Designing a nanobody against a Hymenolepididae fatty-acid binding protein

The target was a cytosolic fatty-acid binding proteins domain-containing protein from Hymenolepididae.

Target sequence: MEPFIGCWKYQTHENFDKFLNCVGVPYLISKIAVRMPASLSFARTENPDEYRTELSTITKTTGGIFKVGEGFQESTMRGGFMDSKIWLEDGVMKQEQNTDKGLIRTTRKIEGDTMFVTYNVGNIDSSQTYVKTS

Starting nanobody, numbered sequentially rather than by an antibody scheme: QVQLQESGGGLVQAGGSLRLSCAASGSIASKLPIGWYRQAPGKEREFVATIFSGGITYYADSVKGRFTISRDNAKNTVYLQMNSLKPEDTAVYYCAVLEFDYLTWEIFADYWGQGTQVTVSS

Predicted starting complex, target first:
Amino acid sequence: MEPFIGCWKYQTHENFDKFLNCVGVPYLISKIAVRMPASLSFARTENPDEYRTELSTITKTTGGIFKVGEGFQESTMRGGFMDSKIWLEDGVMKQEQNTDKGLIRTTRKIEGDTMFVTYNVGNIDSSQTYVKTS
Amino acid sequence: QVQLQESGGGLVQAGGSLRLSCAASGSIASKLPIGWYRQAPGKEREFVATIFSGGITYYADSVKGRFTISRDNAKNTVYLQMNSLKPEDTAVYYCAVLEFDYLTWEIFADYWGQGTQVTVSS
């Protein structure tokens, strides 16, 4: 978890608008969506092997508290919770989120101050980059 | 907290013009992506246009070329210039703060103005 600790600001994407179109987001909405600011954070709690994750936009913050490899309840932007799990494989962070739109699979890999993120739903893949801000 | 106040609605003949204003207040007002939506009687609220703090804009196809959105960051005010108005443009116009839900992949808004009526007569 050490490389992931900190705050990360959304920087760029590849095919995220196409990914959104394939999961049913209208073309115009997908173009708006890729312009929205976002920050992602991972922090330690006071408990051993326990972490806090938060996704923040301008007006909303979501996330939860988790232990690596254990399922947890992650809050959503519209209220409510979803089942989530975060674990590590060879230094790559993996996440699965059970949503009403299906199972989202995410990978996160660190190279220096850049986080490379991939998203998968069904047969559709997309990517984003985040830059460490603190 | 974000507060939004629309103004500038009214009655106009087809082919005419109106300029709507949306005054935004709150500590983060200058950073917000602000959009206009409209709702005609018996219809669902629909997207019209949006402008980001950096000045990038998007328009619904039904208004592209006729409507122009702009923003004055010093006054925290967003404007919608509506030209070549048609009777189909008759609606209550709302400004809103746009958000994107990264889990449901929907654009939504929790912060809305009260609305301003635009009526276009033939």

All structures and outcomes here are computed predictions that only experiments could confirm.

Mutant 1. The nanobody replacements K31I and Y58F ranked better than the starting design and became the baseline. In CDR1, lysine had only grazed target I58, whereas isoleucine settled against it, a natural hydrophobic pairing. In CDR2, phenylalanine kept tyrosine's contacts with target helix residues L28, K31, I32 and R35, but gave up the hydrogen bond to R35. In CDR3, binder D101 gained a hydrogen bond to the backbone of target M77, and binder T104 reached target T76 and K101. Either replacement could have supplied the benefit.

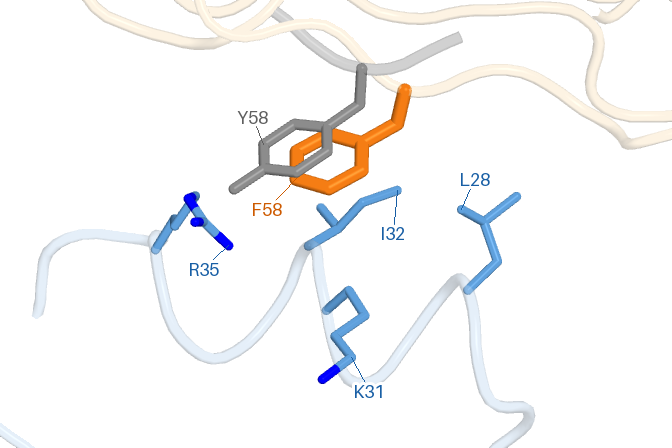
Y58F beside target L28, K31, I32 and R35, with the old side chain gray, the new one orange and target residues blue. These views use one predicted model apiece and draw its polar contacts as dashes; the description keeps to bonds found in a majority of the models.

Mutant 2. I56M with D110E ranked far worse than the baseline. I56 in CDR2 had rested against target R35, and D110 in CDR3 had formed a salt bridge with target K60. The mutant could not be placed reliably on the target, so its contacts offered no explanation. Both replacements preserved chemical character, which suggests that length or shape mattered at one or both sites.

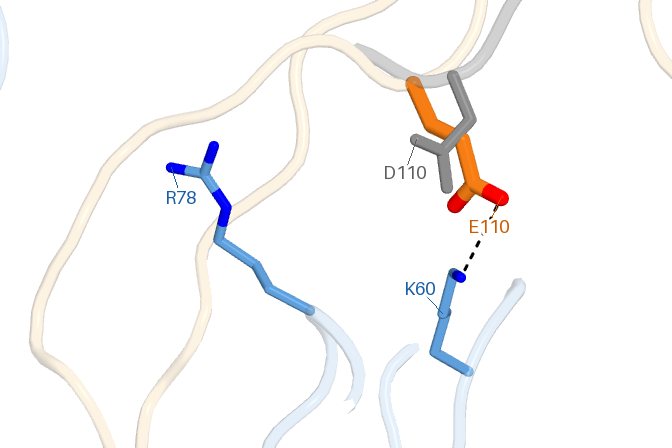
D110E with target K60 and R78.

Mutant 3. Combining I31L and E106Q gave a design that ranked worse. Leucine still met target I58, and CDR3 position 106 had no lasting contact as either glutamate or glutamine. The losses lay elsewhere: binder D101 lost its hydrogen bond to target M77, and binder T104 let go of target T76 and K101. An indirect shift of CDR3 may have been responsible.

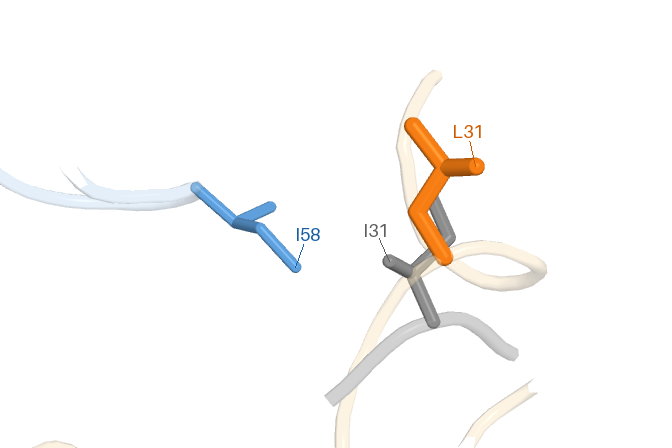
I31L next to target I58.

Mutant 4. F58Y and E99S together ranked far worse. The first restored the original tyrosine at the position facing the target helix. The second shortened a CDR3 glutamate that had touched and hydrogen-bonded to target T59. No dependable model of the complex emerged. Since the starting design had accommodated Y58, the short serine was the likelier culprit, though it was not tested alone.

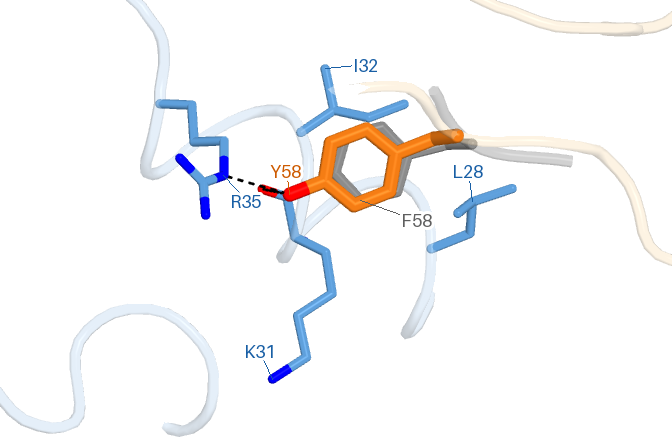
F58Y alongside target L28, K31, I32 and R35.

Mutant 5. With I56L and D101W, the design ranked far worse. Binder I56 had contacted target R35, while binder D101 had lain against target M77 and hydrogen-bonded to its backbone. The mutant's placement was too uncertain to read new contacts. Tryptophan is much bulkier than aspartate and lacks its carboxylate, so a poor fit there was plausible, but the leucine may also have contributed.

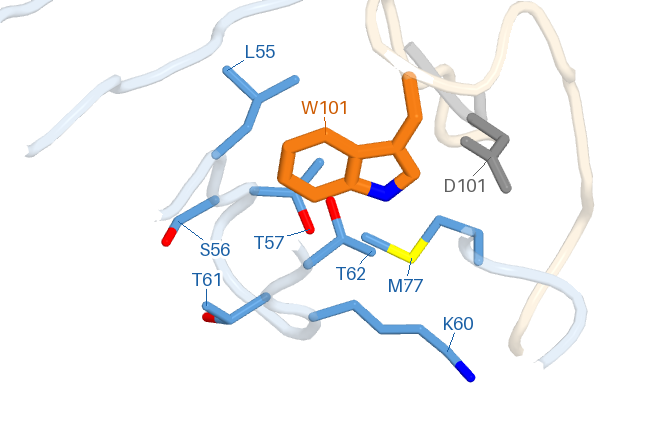
D101W among target residues including L55, T57, K60 and M77.

Mutant 6. P33S paired with F108Y also ranked far worse. P33 in CDR1 had touched target M36, and F108 in CDR3 had sat against target K60, M77 and R78. Both replacements put a hydroxyl group on a previously nonpolar site, and serine also removed proline's backbone restraint. The prediction gave no trustworthy arrangement of the two proteins, leaving the cause open.

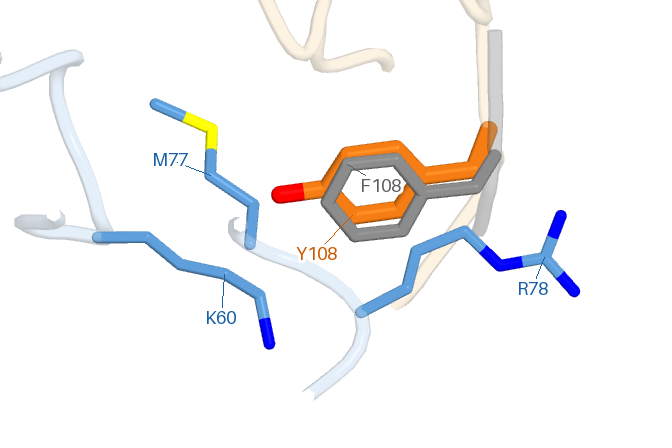
F108Y with target K60, M77 and R78.

Mutant 7. The design carrying I28P and F58S ranked worse. In CDR1, proline lost the contact that isoleucine had made with target I58. Serine only brushed target L28 and I32, where the phenylalanine ring had covered both, along with target K31 and R35. Binder Y102 found new partners in target F16 and Q128, but these apparently did not make up for the hydrophobic packing that was lost.

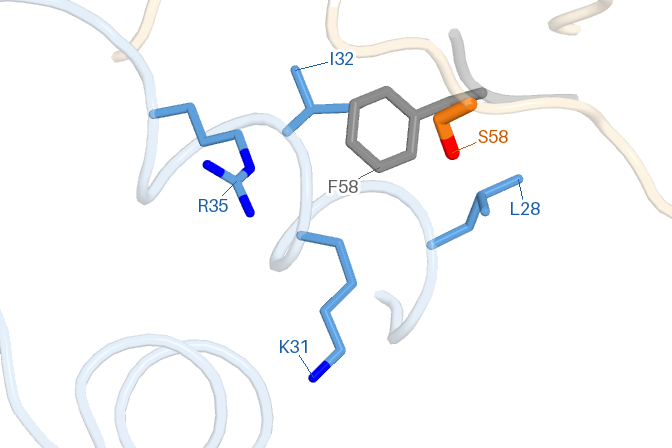
F58S beside target L28, K31, I32 and R35.

Mutant 8. I56S plus W105G ranked worse than the baseline. Serine scarcely reached target R35, which isoleucine had leaned on. In CDR3, tryptophan had nestled against target F19, L20 and K101, whereas glycine, having no side chain, made only glancing contact with target V25 and I29. The hydrogen bond from binder D101 to target M77 also disappeared. Stripping nonpolar bulk from both sites probably left the target surface less well covered.

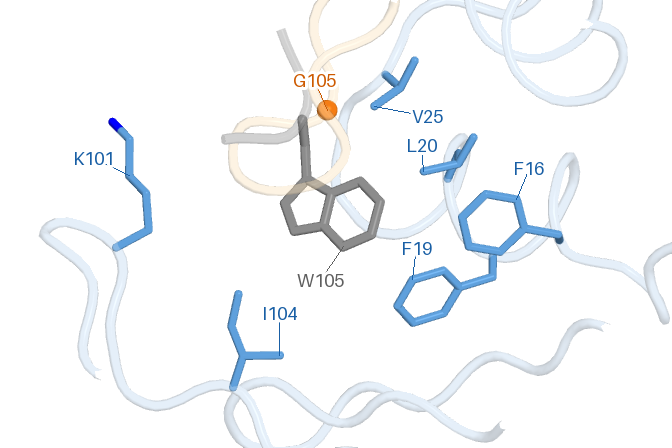
W105G among target residues including F19, L20, V25 and K101.

Mutant 9. Introducing L103K and F108Y into CDR3 made the design rank worse. Lysine retained leucine's contacts with target E74, T76 and M82 and added a salt bridge to E74. Tyrosine stayed against target M77 and R78 but lost target K60, and binder W105 parted from target K101. A new salt bridge was thus no guarantee of improvement, perhaps because charged groups pay a price for leaving water, although the tyrosine could equally have been at fault.

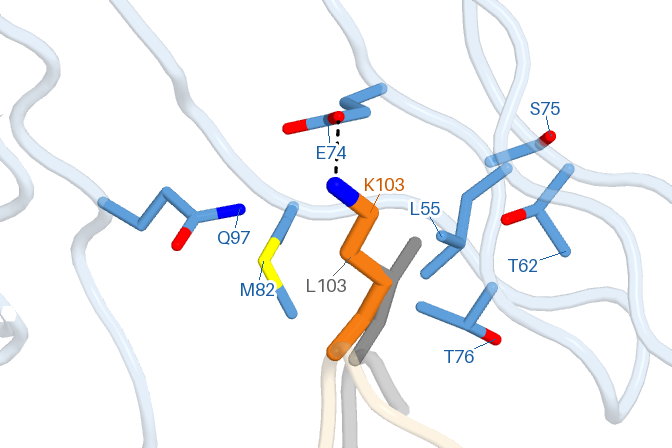
L103K with target residues including E74, T76, M82 and Q97.

Mutant 10. P33T and G54D ranked better, and both were carried into the baseline. Threonine contacted target M36 as proline had, while CDR2 position 54 had no stable partner before or after. The contacts therefore did not explain the gain. Aspartate might have complemented the positive charge of target R35, but this model showed no salt bridge between them.

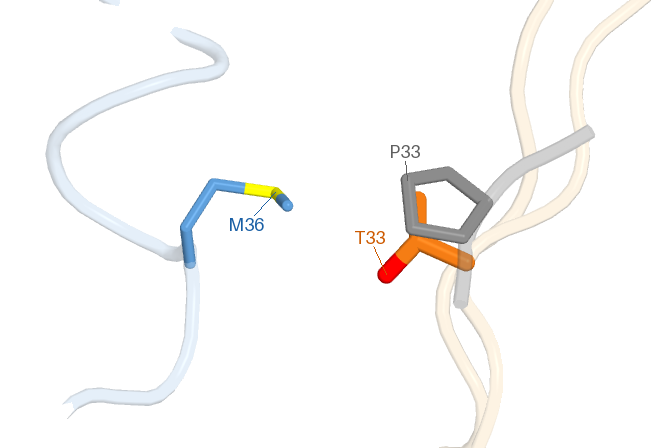
P33T next to target M36.

Mutant 11. L32Y combined with E106Y ranked far worse than the new baseline. In CDR1, tyrosine kept leucine's contact with target I58 and extended to target T59. Binder Y106 pressed against target R78, which glutamate had hardly reached. Meanwhile binder D101 lost its hydrogen bond to target M77, and binder T104 left target T76. The larger rings may have won local contact by displacing CDR3.

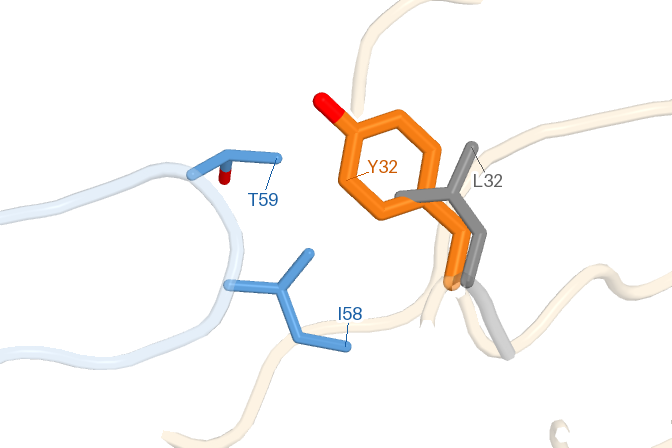
L32Y beside target I58 and T59.

Mutant 12. The pair F52Y and E99Q ranked far worse. In CDR2, tyrosine preserved phenylalanine's contacts with target I32, R35 and M36 and added a hydrogen bond to the I32 backbone. Glutamine kept glutamate's hydrogen bonds to target T57 and T59, but its packing moved from T59 to target K60. Binder Y102 exchanged a hydrogen bond to the target M36 backbone for one to target Q128. These contacts did not readily account for so large a drop; losing a negative charge near target K60 or burying a hydroxyl were possible causes.

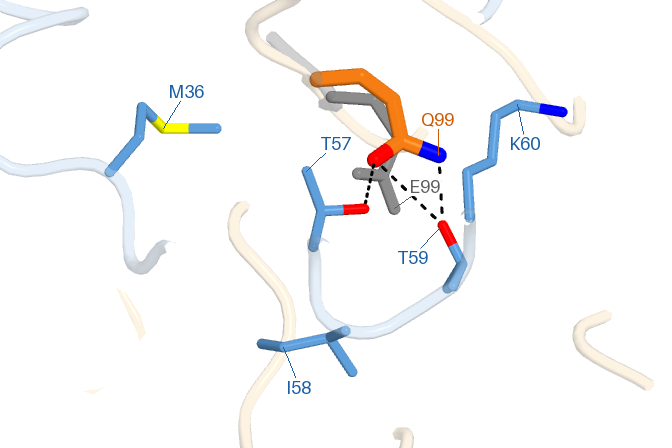
E99Q with target M36, T57, I58, T59 and K60.

Mutant 13. T33E together with F58Y ranked worse. Glutamate kept threonine's contact with target M36 and also reached target I58, while tyrosine covered the same helix residues as phenylalanine. Binder D54 formed a salt bridge with target R35, but binder I31 lost target I58, and binder D101 and Y102 lost their hydrogen bonds to the target backbone. A long, charged side chain between hydrophobic residues may have unsettled its neighbours.

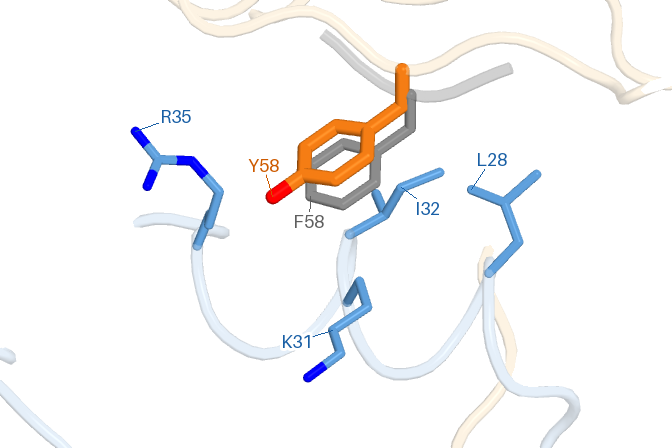
F58Y facing target L28, K31, I32 and R35.

Mutant 14. Making the replacements F58Q and L103N left the design ranking far worse. Of the target helix residues that phenylalanine had covered, glutamine held only L28. Asparagine kept target T76 and M82, lost target E74 and hydrogen-bonded to the backbone of target M77, while binder D101 lost its own bond there. New salt bridges from binder D54, D101 and E106 did not rescue the design, consistent with a need for hydrophobic side chains at one or both replaced sites.

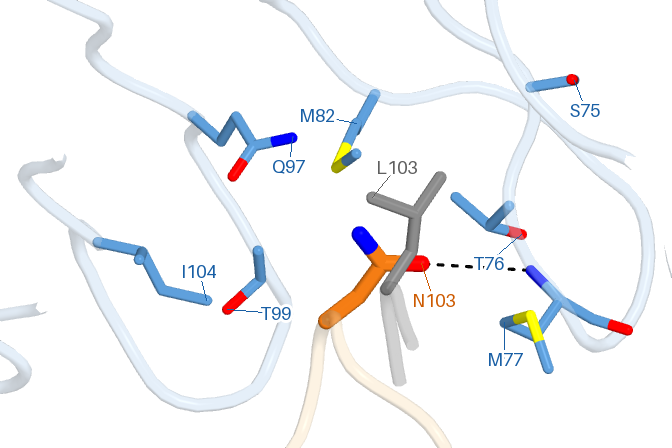
L103N among target residues including T76, M77 and M82.

Mutant 15. F52Y and F58M, both in CDR2, ranked far worse. Tyrosine again hydrogen-bonded to the backbone of target I32, but this time lost target M36. Methionine touched target K31 and I32 without reaching L28 or R35, suggesting that a flexible hydrophobic chain was a poor substitute for the flat ring. As in mutant 12, binder Y102 switched its hydrogen bond from target M36 to Q128. The shared F52Y was therefore suspect, though never isolated.

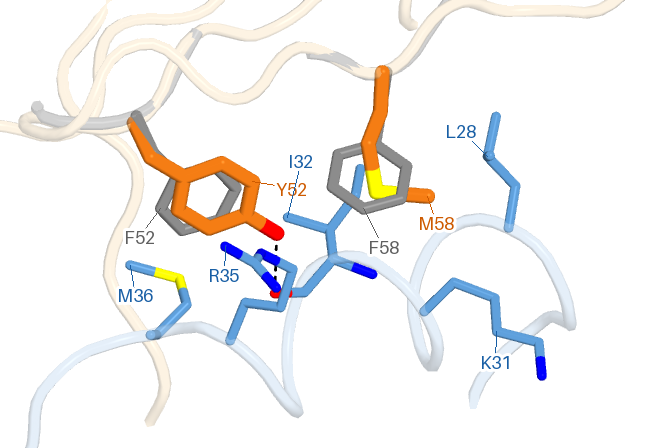
F52Y and F58M with target L28, K31, I32, R35 and M36.

Mutant 16. W105F with I107L ranked better and became the baseline. In CDR3, phenylalanine kept tryptophan's contacts with target F19, L20, V23 and I104, dropping target K101. Leucine met target I29 and I32 just as isoleucine had. Binder Y102 gained a hydrogen bond to the backbone of target A33, and binder D110 a salt bridge with target R78. Reshaping these side chains while keeping them hydrophobic may have let the loop seat more comfortably.

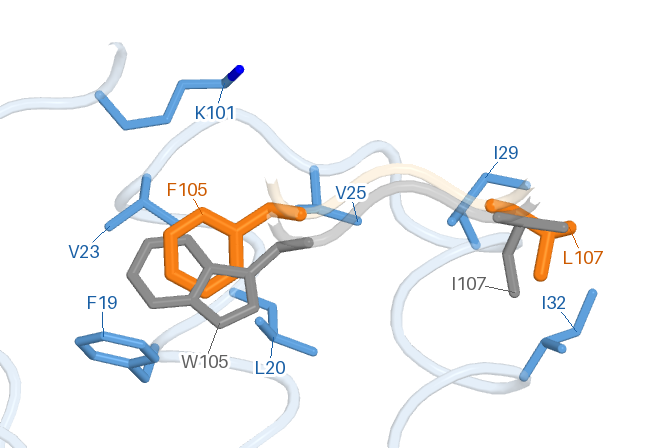
W105F and I107L among target residues including F19, L20, V23, I29 and I32.

Mutant 17. The combination of L32A, I34M and T57A ranked better, and all were kept. Binder L32 had by now only skimmed target I58 and T59, and alanine retained a faint contact with I58. Neither position 34 in CDR1 nor position 57 in CDR2 steadily touched the target, before or after. Binder F100 gained target V25 and I29, binder F105 traded target F19 for T99, and binder Y102 lost its contact with target A38 and its hydrogen bond to target M36. The benefit was probably indirect and could not be assigned to any one replacement.

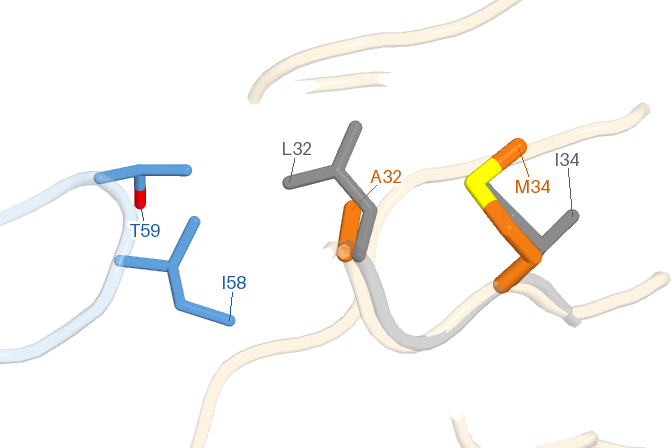
L32A and I34M shown with target I58 and T59.

Mutant 17 was the best design overall and ranked far better than the start, with a confidently predicted interface. It carried K31I, L32A, P33T, I34M, G54D, T57A, Y58F, W105F and I107L.

Final sequence: QVQLQESGGGLVQAGGSLRLSCAASGSIASIATMGWYRQAPGKEREFVATIFSDGIAFYADSVKGRFTISRDNAKNTVYLQMNSLKPEDTAVYYCAVLEFDYLTFELFADYWGQGTQVTVSS

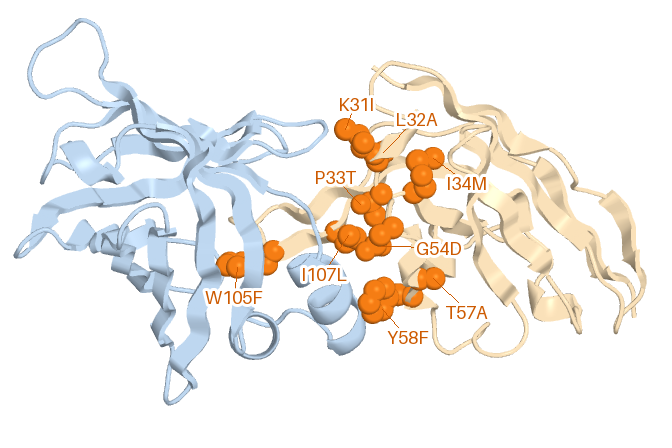
The whole final complex, with the target pale blue, the binder pale orange and side chains that differ from the start as orange spheres.

Taken together, the predictions favored a binder that covered the target's helices with hydrophobic side chains. Binder F47, F52 and F58 gathered around target I32, while F100, F105 and L107 in CDR3 covered the patch around target L20, V23, V25 and I29. Phenylalanine was the favored residue at binder positions 52 and 58, and a ring at 105 paired well with a branched aliphatic residue at 107. Aliphatic side chains also suited binder positions 28 and 31, against target I58, and position 103, against target T76 and M82. Binder F108 lay against target K60, M77 and R78, and the compact binder T33 against target M36.

The favored polar contacts came largely from acidic residues. In the final model, binder E99 hydrogen-bonded to target T57 and T59, and binder D101 to the backbone of target M77. Binder D110 and D54 formed salt bridges with target K60 and R35, respectively.

The predictions disfavored putting small or polar residues at the main hydrophobic positions, adding hydroxyls to binder F52, F58 or F108, and placing large rings at binder positions 32, 101 or 106. Extra hydrogen bonds and salt bridges often appeared in designs that ranked worse, so preserving existing packing and the seating of CDR3 looked like the safer course. Because every mutant combined replacements, these preferences for individual positions remain inferences.